# Side-chain requirements of a minibinder against an ANR family regulator

A binding site that mixes exposed aromatic rings with charged side chains poses a double problem: a binder must cover the rings without stranding polar groups away from water. The target here, an ANR family transcriptional regulator from an unclassified Acidovorax, presented such a surface.

Target sequence, possibly one domain of the protein: MAVEFFLIDAPHTVPVKHAAWQEALARWRIAADRVFQCESWDHSQFERLNQVAVDAKQEADRLEQVARMAWRSAPQSNGNC

Starting minibinder of 74 residues: SLSLLQSIYPKYLEAAASVSSSETLREMGELLEQDLQRVKEEVKRRGEEGEEEEERVERASSNMRSFFSSFVSN

Predicted starting complex, target first:
């Protein structure tokens, strides 16, 4: 096979950005789980944990957009479906 | 006990982690509110722990509502 780099920029860009997005989702899930396990009357703890979850979700959303842009910029070898 | 709430939370957390659109998160929040309302009615119907358990469920519902609202209000 003499194909040099049919995934131009994709080997370094798409997998790296996908992994970063998945890590941010994992952080958001951990932060959200802490919010749900917080005792209901500990209001200041809830507000702190909720803010951490909000920040983590915003970061995950940013990284999702970055990964989606990288994926759309890469050549799509699968034209089906 | 909080077993009813514990059975609801992981399902919504897992679904939310796989969904990124604000519209789908809003729909999940509506479904979550329905499930929380069912839990509140079940606790009231049981009458096992009385007013304190009803207040805990109400506070947990408020916290979960605030949690999901935080991602919709951009």
């Amino acid at each position: 096979m003499a194909v040099e780099f049919f995934l131009i920029d994709a080997p370094h860009t798409v997998p790296v950005k996908h992994a970063a997005w998945q890590e941010a989702l994992a952080r958001w899930r951990i932060a959200a789980d802490r919010v749900f396990q917080c005792e209901s009357w500990d209001h200041s703890q809830f507000e702190r944990l909720n803010q951490v979850a909000v920040d983590a979700k915003q970061e995950a959303d940013r990284l999702e957009q970055v990964a989606r842009m990288a994926w759309r910029s890469a050549p799509q070898s699968n034209g089906n479906c | 006990s909080l077993s009813l709430l514990q059975s609801i939370y992981p399902k919504y957390l897992e679904a939310a982690a796989s969904v990124s659109s604000s519209e789908t998160l809003r729909e999940m929040g509506e479904l979550l509110e329905q499930d929380l309302q069912r839990v509140k009615e079940e606790v009231k119907r049981r009458g096992e722990e009385g007013e304190e358990e009803e207040e805990r469920v109400e506070r947990a519902s408020s916290n979960m509502r605030s949690f999901f609202s935080s991602f919709v209000s951009n």

The largely helical site placed target W28, F36 and F46 among the polar D33, N50, K57, D61 and E64, and the binder met it mainly with helices 1 and 3. All structures and outcomes were computed, and none was measured experimentally. Each round introduced substitutions into the incumbent, the best binder so far.

## 1. N63L and S66F

Binder N63 and S66, in helix 3, both rested against target F46. With N63L and S66F, the binder was predicted to bind far less avidly than the incumbent, and no reliable complex emerged. Two larger side chains may have crowded F46, although their effects could not be separated.

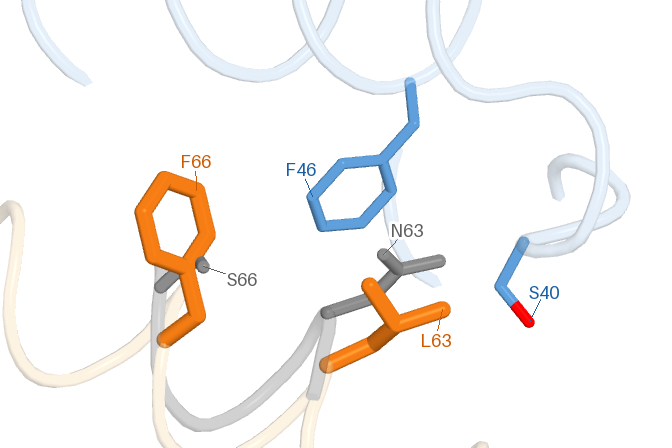
N63L and S66F beside target S40 and F46, with old side chains gray, new ones orange and target residues blue. In every panel, a dashed line is a polar contact in that particular model; the description keeps to bonds found in a majority of the models.

## 2. A17F and A60Q

Binder A17 in helix 1 grazed target W28, and A60 in helix 3 grazed target S40. For A17F with A60Q, the prediction was far worse binding. The variant could not be placed with confidence, perhaps because one or both alanines occupied spaces too tight for a large replacement.

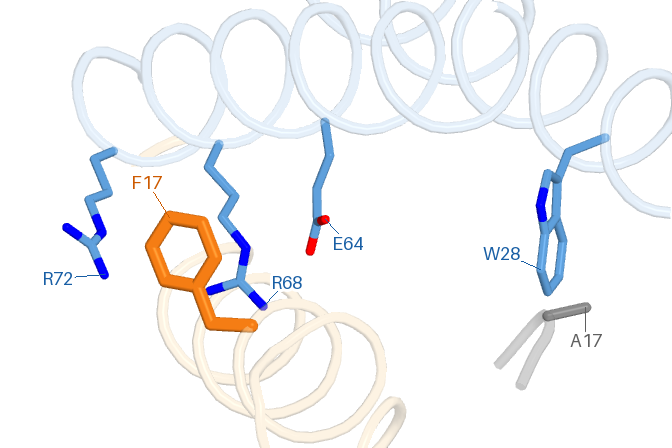
A17F laid onto the earlier pose, with target W28, E64, R68 and R72.

## 3. F67E and F71V

In helix 3, F67 lay against target W28, A32, V35 and F36, and F71 against target W28, A53, V54 and K57. Given F67E and F71V, the variant was expected to fall far short of the incumbent. Its position was unresolved. Burying a carboxylate in a nonpolar patch was the likelier cost, though valine also removed surface.

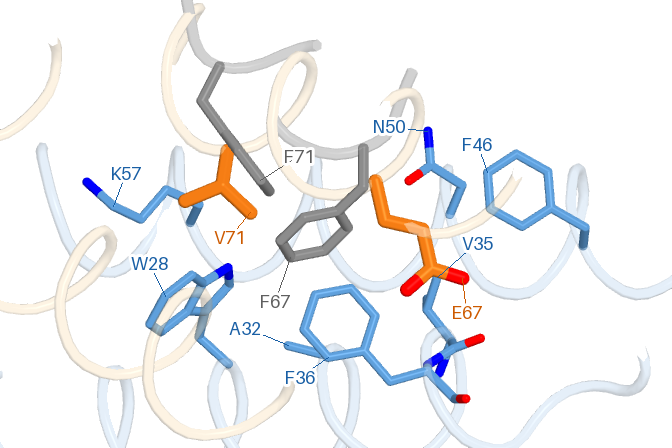
F67E and F71V laid onto the earlier pose, with target residues including W28, V35, F36 and K57.

## 4. R59K and F67R

Binder R59 in helix 3 brushed target S40 and W41, while F67 covered the nonpolar patch. The binder with R59K and F67R was predicted to bind much less avidly, again without a credible arrangement. Since R59K conserved charge, this round and the previous one suggested that position 67 tolerated neither charge sign.

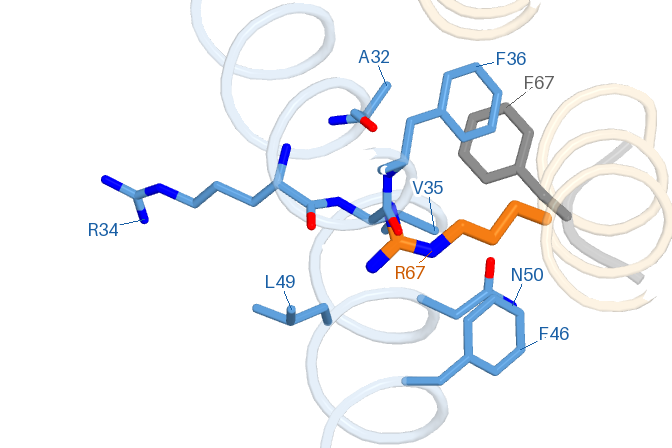
F67R laid onto the earlier pose, with target residues including A32, V35, F36 and F46.

## 5. Y9V and L25E

Binder Y9 in helix 1 touched target F36, and binder L25 in helix 2 just reached target K57. For Y9V with L25E, the computed verdict was no appreciable difference, and the starting design remained. V9 still met F36, while E25 had no lasting partner. Binder N63 gained a hydrogen bond to the target W41 backbone and F67 reached target F46, possibly offsetting the lost ring.

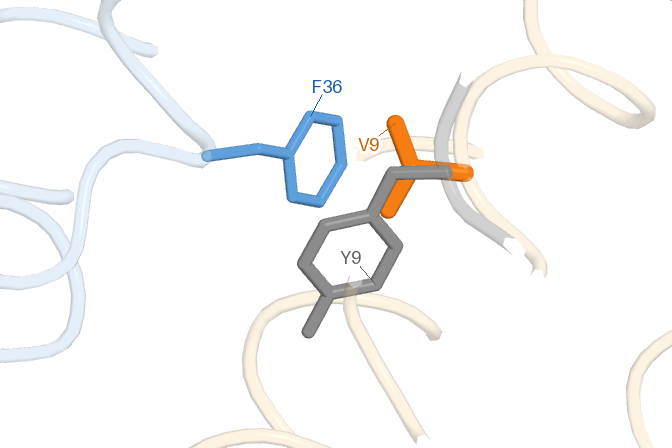
Y9V beside target F36.

## 6. Y9W and F71L

Binder Y9 leaned on target F36, while F71 spanned target W28, A53, V54 and K57. Given Y9W and F71L, the variant was expected to surpass the incumbent, and both were carried forward.

The binder shifted. W9 lay against target A32 and F36 and hydrogen-bonded to D33, whereas L71 retained only K57. Target F36 exchanged binder L13 and F67 for L5 and Q6, and L13 reached target W28. An indole, combining a broad face with an NH donor, plausibly suited this mixed patch, but neither substitution was tested alone.

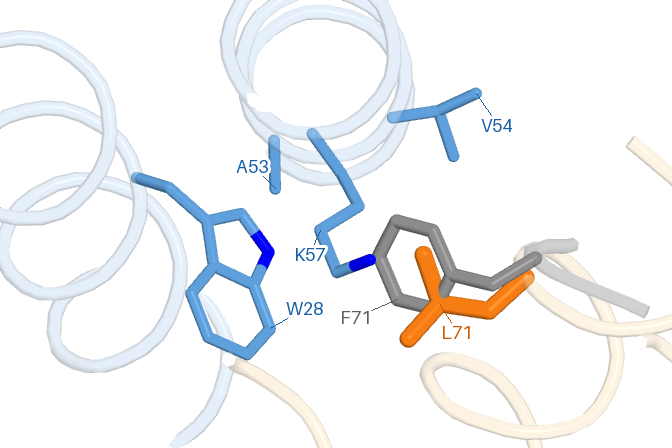
F71L with target W28, A53, V54 and K57.

## 7. A17S and S20D

Binder A17 lightly touched target L25, W28 and K57, and S20, in the loop after helix 1, met target D61. With A17S and S20D, the binder was predicted to bind far less avidly. No dependable complex resulted. A hydroxyl in largely nonpolar surroundings, or a carboxylate near D61, could have been responsible.

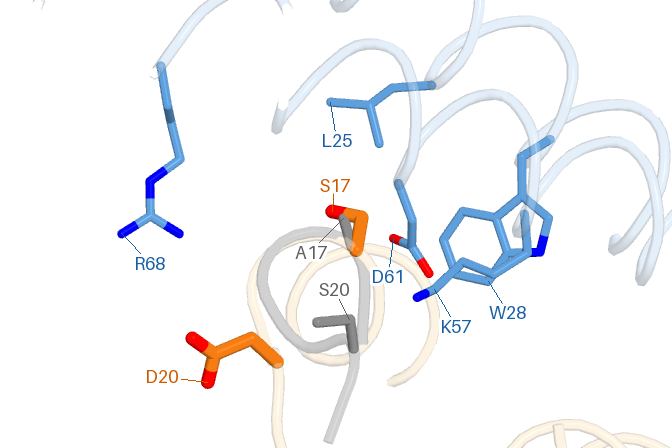
A17S and S20D with target L25, W28, K57, D61 and R68.

## 8. E55N

Binder E55 in helix 3 had no persistent target partner. For E55N, predicted binding was essentially unchanged, and the substitution was not kept. N55 was equally unengaged, suggesting that the charge here mattered little.

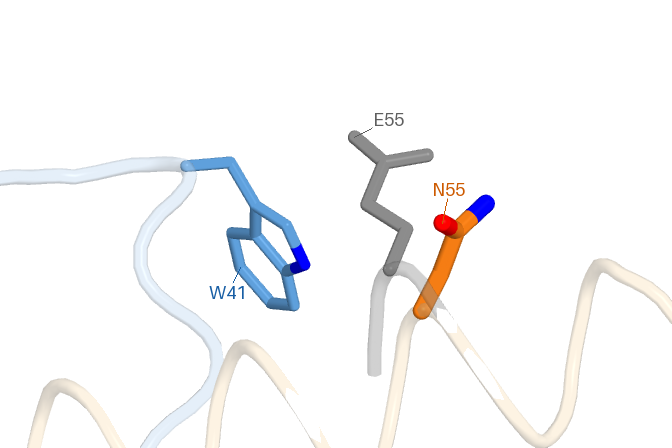
E55N with target W41.

## 9. S66I

Binder S66 sat against target F46. Given S66I alone, the variant was expected to outperform the incumbent, which it replaced. I66 met the same ring, and its branched hydrocarbon probably covered it better than a small hydroxyl group had. Hydrophobicity at position 66 was therefore unlikely, in itself, to explain round 1.

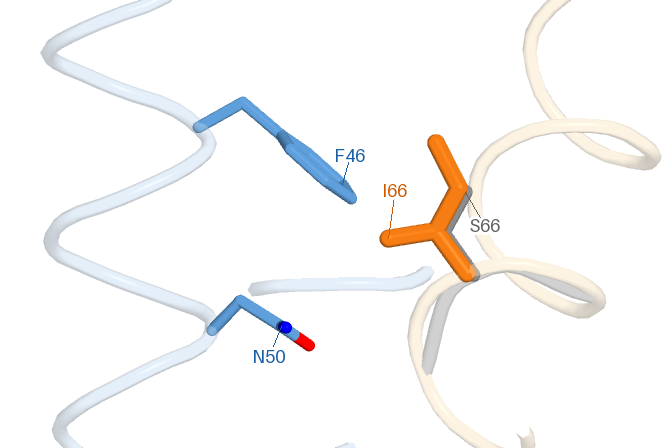
S66I with target F46 and N50.

## 10. G50S

Binder G50 lay in a loop that did not engage the target. With G50S, the binder was predicted to bind about as avidly as the incumbent, which stood. S50 likewise stayed clear, and a new hydrogen bond from binder N63 to the target F36 backbone brought no evident benefit.

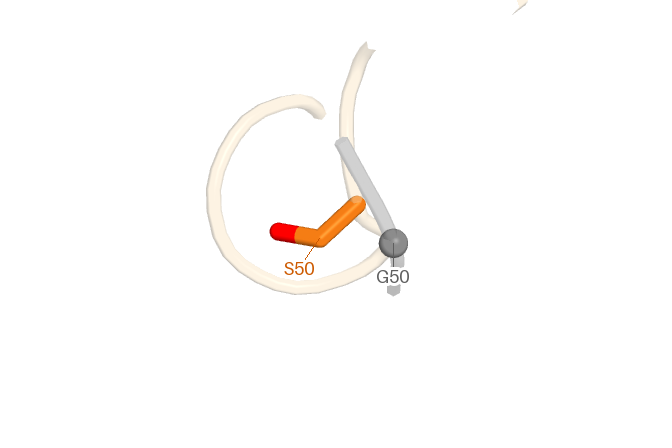
G50S, with no target residue close enough to be drawn.

## 11. S20D and I66M

Binder S20 contacted target D61, and I66 covered target F46. For S20D with I66M, the computed result was no real difference, and neither was retained. M66 kept F46, as another aliphatic side chain might, while D20 disengaged. Binder A16 and V19 lost their backbone hydrogen bonds to target K57, but L13 and A17 gained target R29 and W28, respectively. Tolerance of S20D here cast suspicion on A17S in round 7.

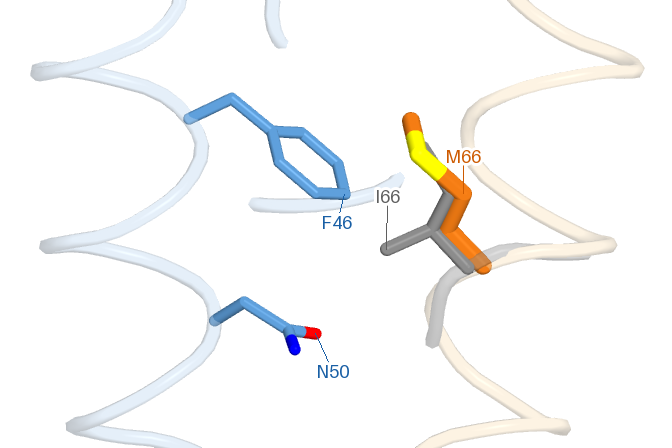
I66M with target F46 and N50.

## 12. Q6E and P10K

In helix 1, Q6 touched target F36 and P10 had no regular partner. Given Q6E and P10K, the variant was expected to fall short of the incumbent. E6 kept F36, K10 remained free, and binder L13 and L71 gained target R29 and V54, respectively. These contacts did not explain the decline.

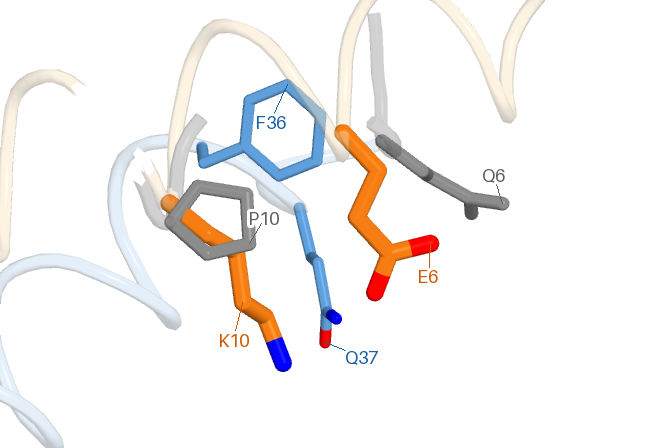
Q6E and P10K with target F36 and Q37.

## 13. Q6E and M28L

Binder Q6 bordered target F36, whereas M28 in helix 2 lay outside the interface. With Q6E and M28L, the binder was predicted to bind about as avidly as the incumbent, which was retained. Neither position changed partners. Glutamate thus seemed acceptable at position 6, pointing tentatively to P10K in round 12.

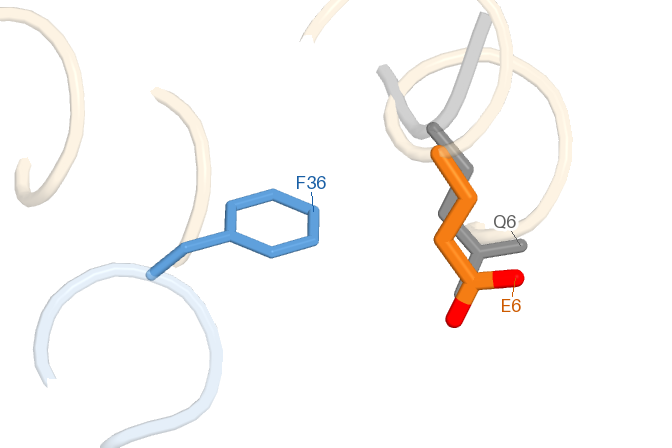
Q6E beside target F36.

## 14. V19T and V39A

Binder V19, in the loop after helix 1, hydrogen-bonded through its backbone to target K57; V39 in helix 2 made no sustained contact. For V19T with V39A, the prediction was worse binding. T19 preserved the bond and A39 stayed unengaged. Binder A17 gained target W28, while N63 lost a hydrogen bond to the target V35 backbone. Alanine may have loosened the binder's own helical packing.

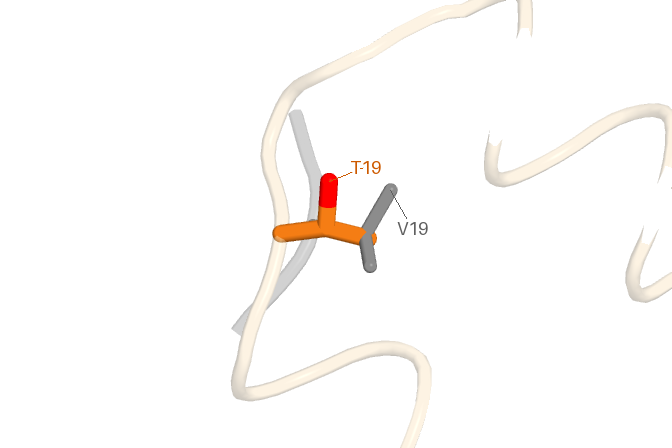
V19T, with no target residue near enough to be drawn.

## 15. Q6E and S7E

Binder Q6 met target F36, while its neighbour S7 had no stable partner. Given Q6E and S7E, the variant was expected roughly to equal the incumbent and was set aside. E6 maintained the contact and E7 made none, so this end of helix 1 apparently tolerated negative charge.

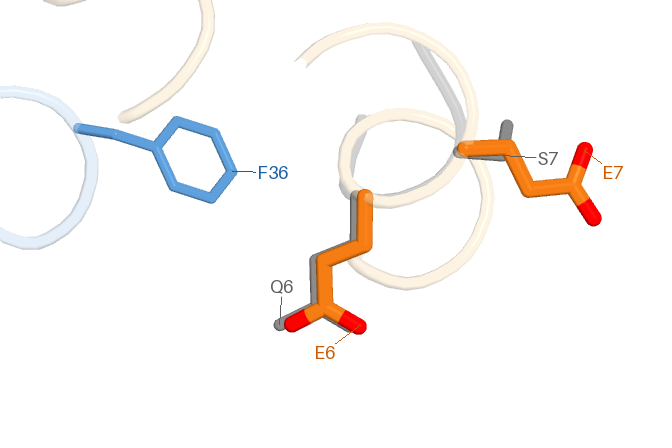
Q6E and S7E with target F36.

## 16. A15I and V19T

Binder A15 in helix 1 did not engage the target, and the V19 backbone bonded to target K57. With A15I and V19T, the binder was predicted to bind more avidly, and it became the incumbent.

I15 remained outside the interface and T19 kept the bond. Binder A17 settled against target W28, R59 met target S40, and S20 hydrogen-bonded to target E64, while N63 lost bonds to the backbone of target V35 and C38. The benefit was presumably indirect. Because V19T also appeared in round 14, its accompanying substitution seemed to decide the result.

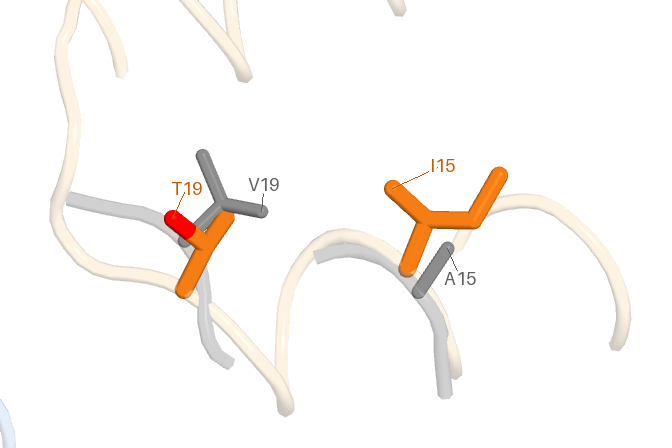
V19T and A15I, with no target residue close enough to be drawn.

## 17. L5E and A16L

In helix 1, L5 skimmed target F36, while A16 lay against target W28 and bonded through its backbone to target K57. For L5E with A16L, computed binding was far worse. The binder shifted, leaving E5 unengaged and L16 against target W28 and F36. Binder Y12 gained F36 as Q6 lost it, and W9 traded target A32 and D33 for a hydrogen bond to the F36 backbone. Leucine's bulk may have displaced the helix.

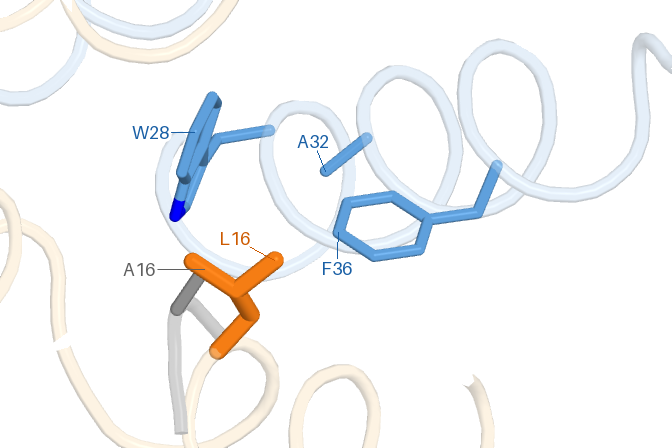
A16L with target W28, A32 and F36, the old binder laid onto the new pose.

## 18. L13N and T19Q

Binder L13 in helix 1 covered target W28 and A32, and the T19 backbone bonded to target K57. Given L13N and T19Q, the variant was expected to fall far below the incumbent. N13 met target F36 and hydrogen-bonded to D33, while Q19 only grazed target W28 and K57. Despite gains elsewhere, binder W9 again lost A32 and D33, and Q6 lost F36. Asparagine may have both removed nonpolar cover and competed with W9 for D33.

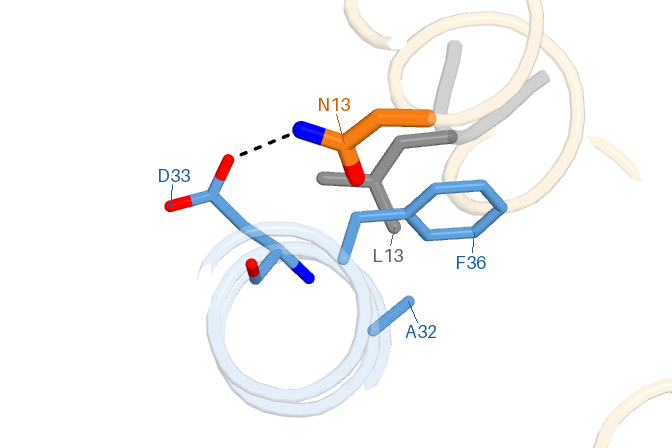
L13N with target A32, D33 and F36, the old binder laid onto the new pose.

## The resulting design and the preferences of the site

The best design, from round 16, carried Y9W, A15I, V19T, S66I and F71L. It was predicted to bind far better than the start, with a confidently modelled interface.

Final sequence: SLSLLQSIWPKYLEIAASTSSSETLREMGELLEQDLQRVKEEVKRRGEEGEEEEERVERASSNMRIFFSSLVSN

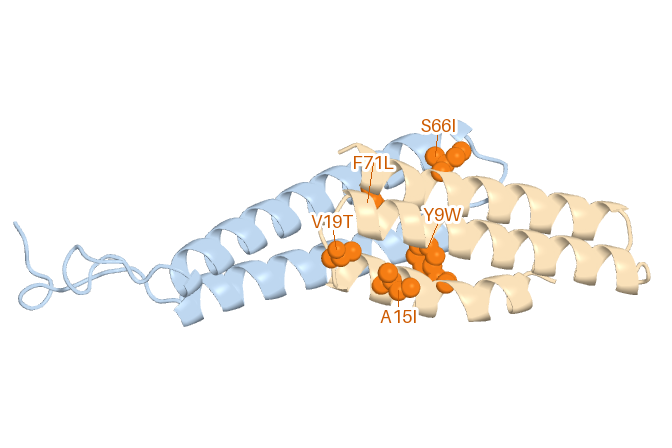
The final complex, with the target pale blue, the binder pale orange and side chains differing from the start as orange spheres.

The predictions favored nonpolar cover for the target's rings: binder W9 and M64 on target F36, L13 and F67 on target W28 and A32, and an aliphatic residue at position 66 on target F46. Only S66I was shown to help on its own; W9 arrived with L71, which met target K57, and I15 arrived with T19. Around this core, the favored design hydrogen-bonded from W9 to target D33, S70 to target N50, S20 to target E64, and the A16 and T19 backbones to target K57.

On the evidence of paired substitutions, the predictions also favored keeping alanine at binder positions 16 and 17, and avoiding charge at 67, a polar residue at 13 and simultaneous enlargement of 63 and 66.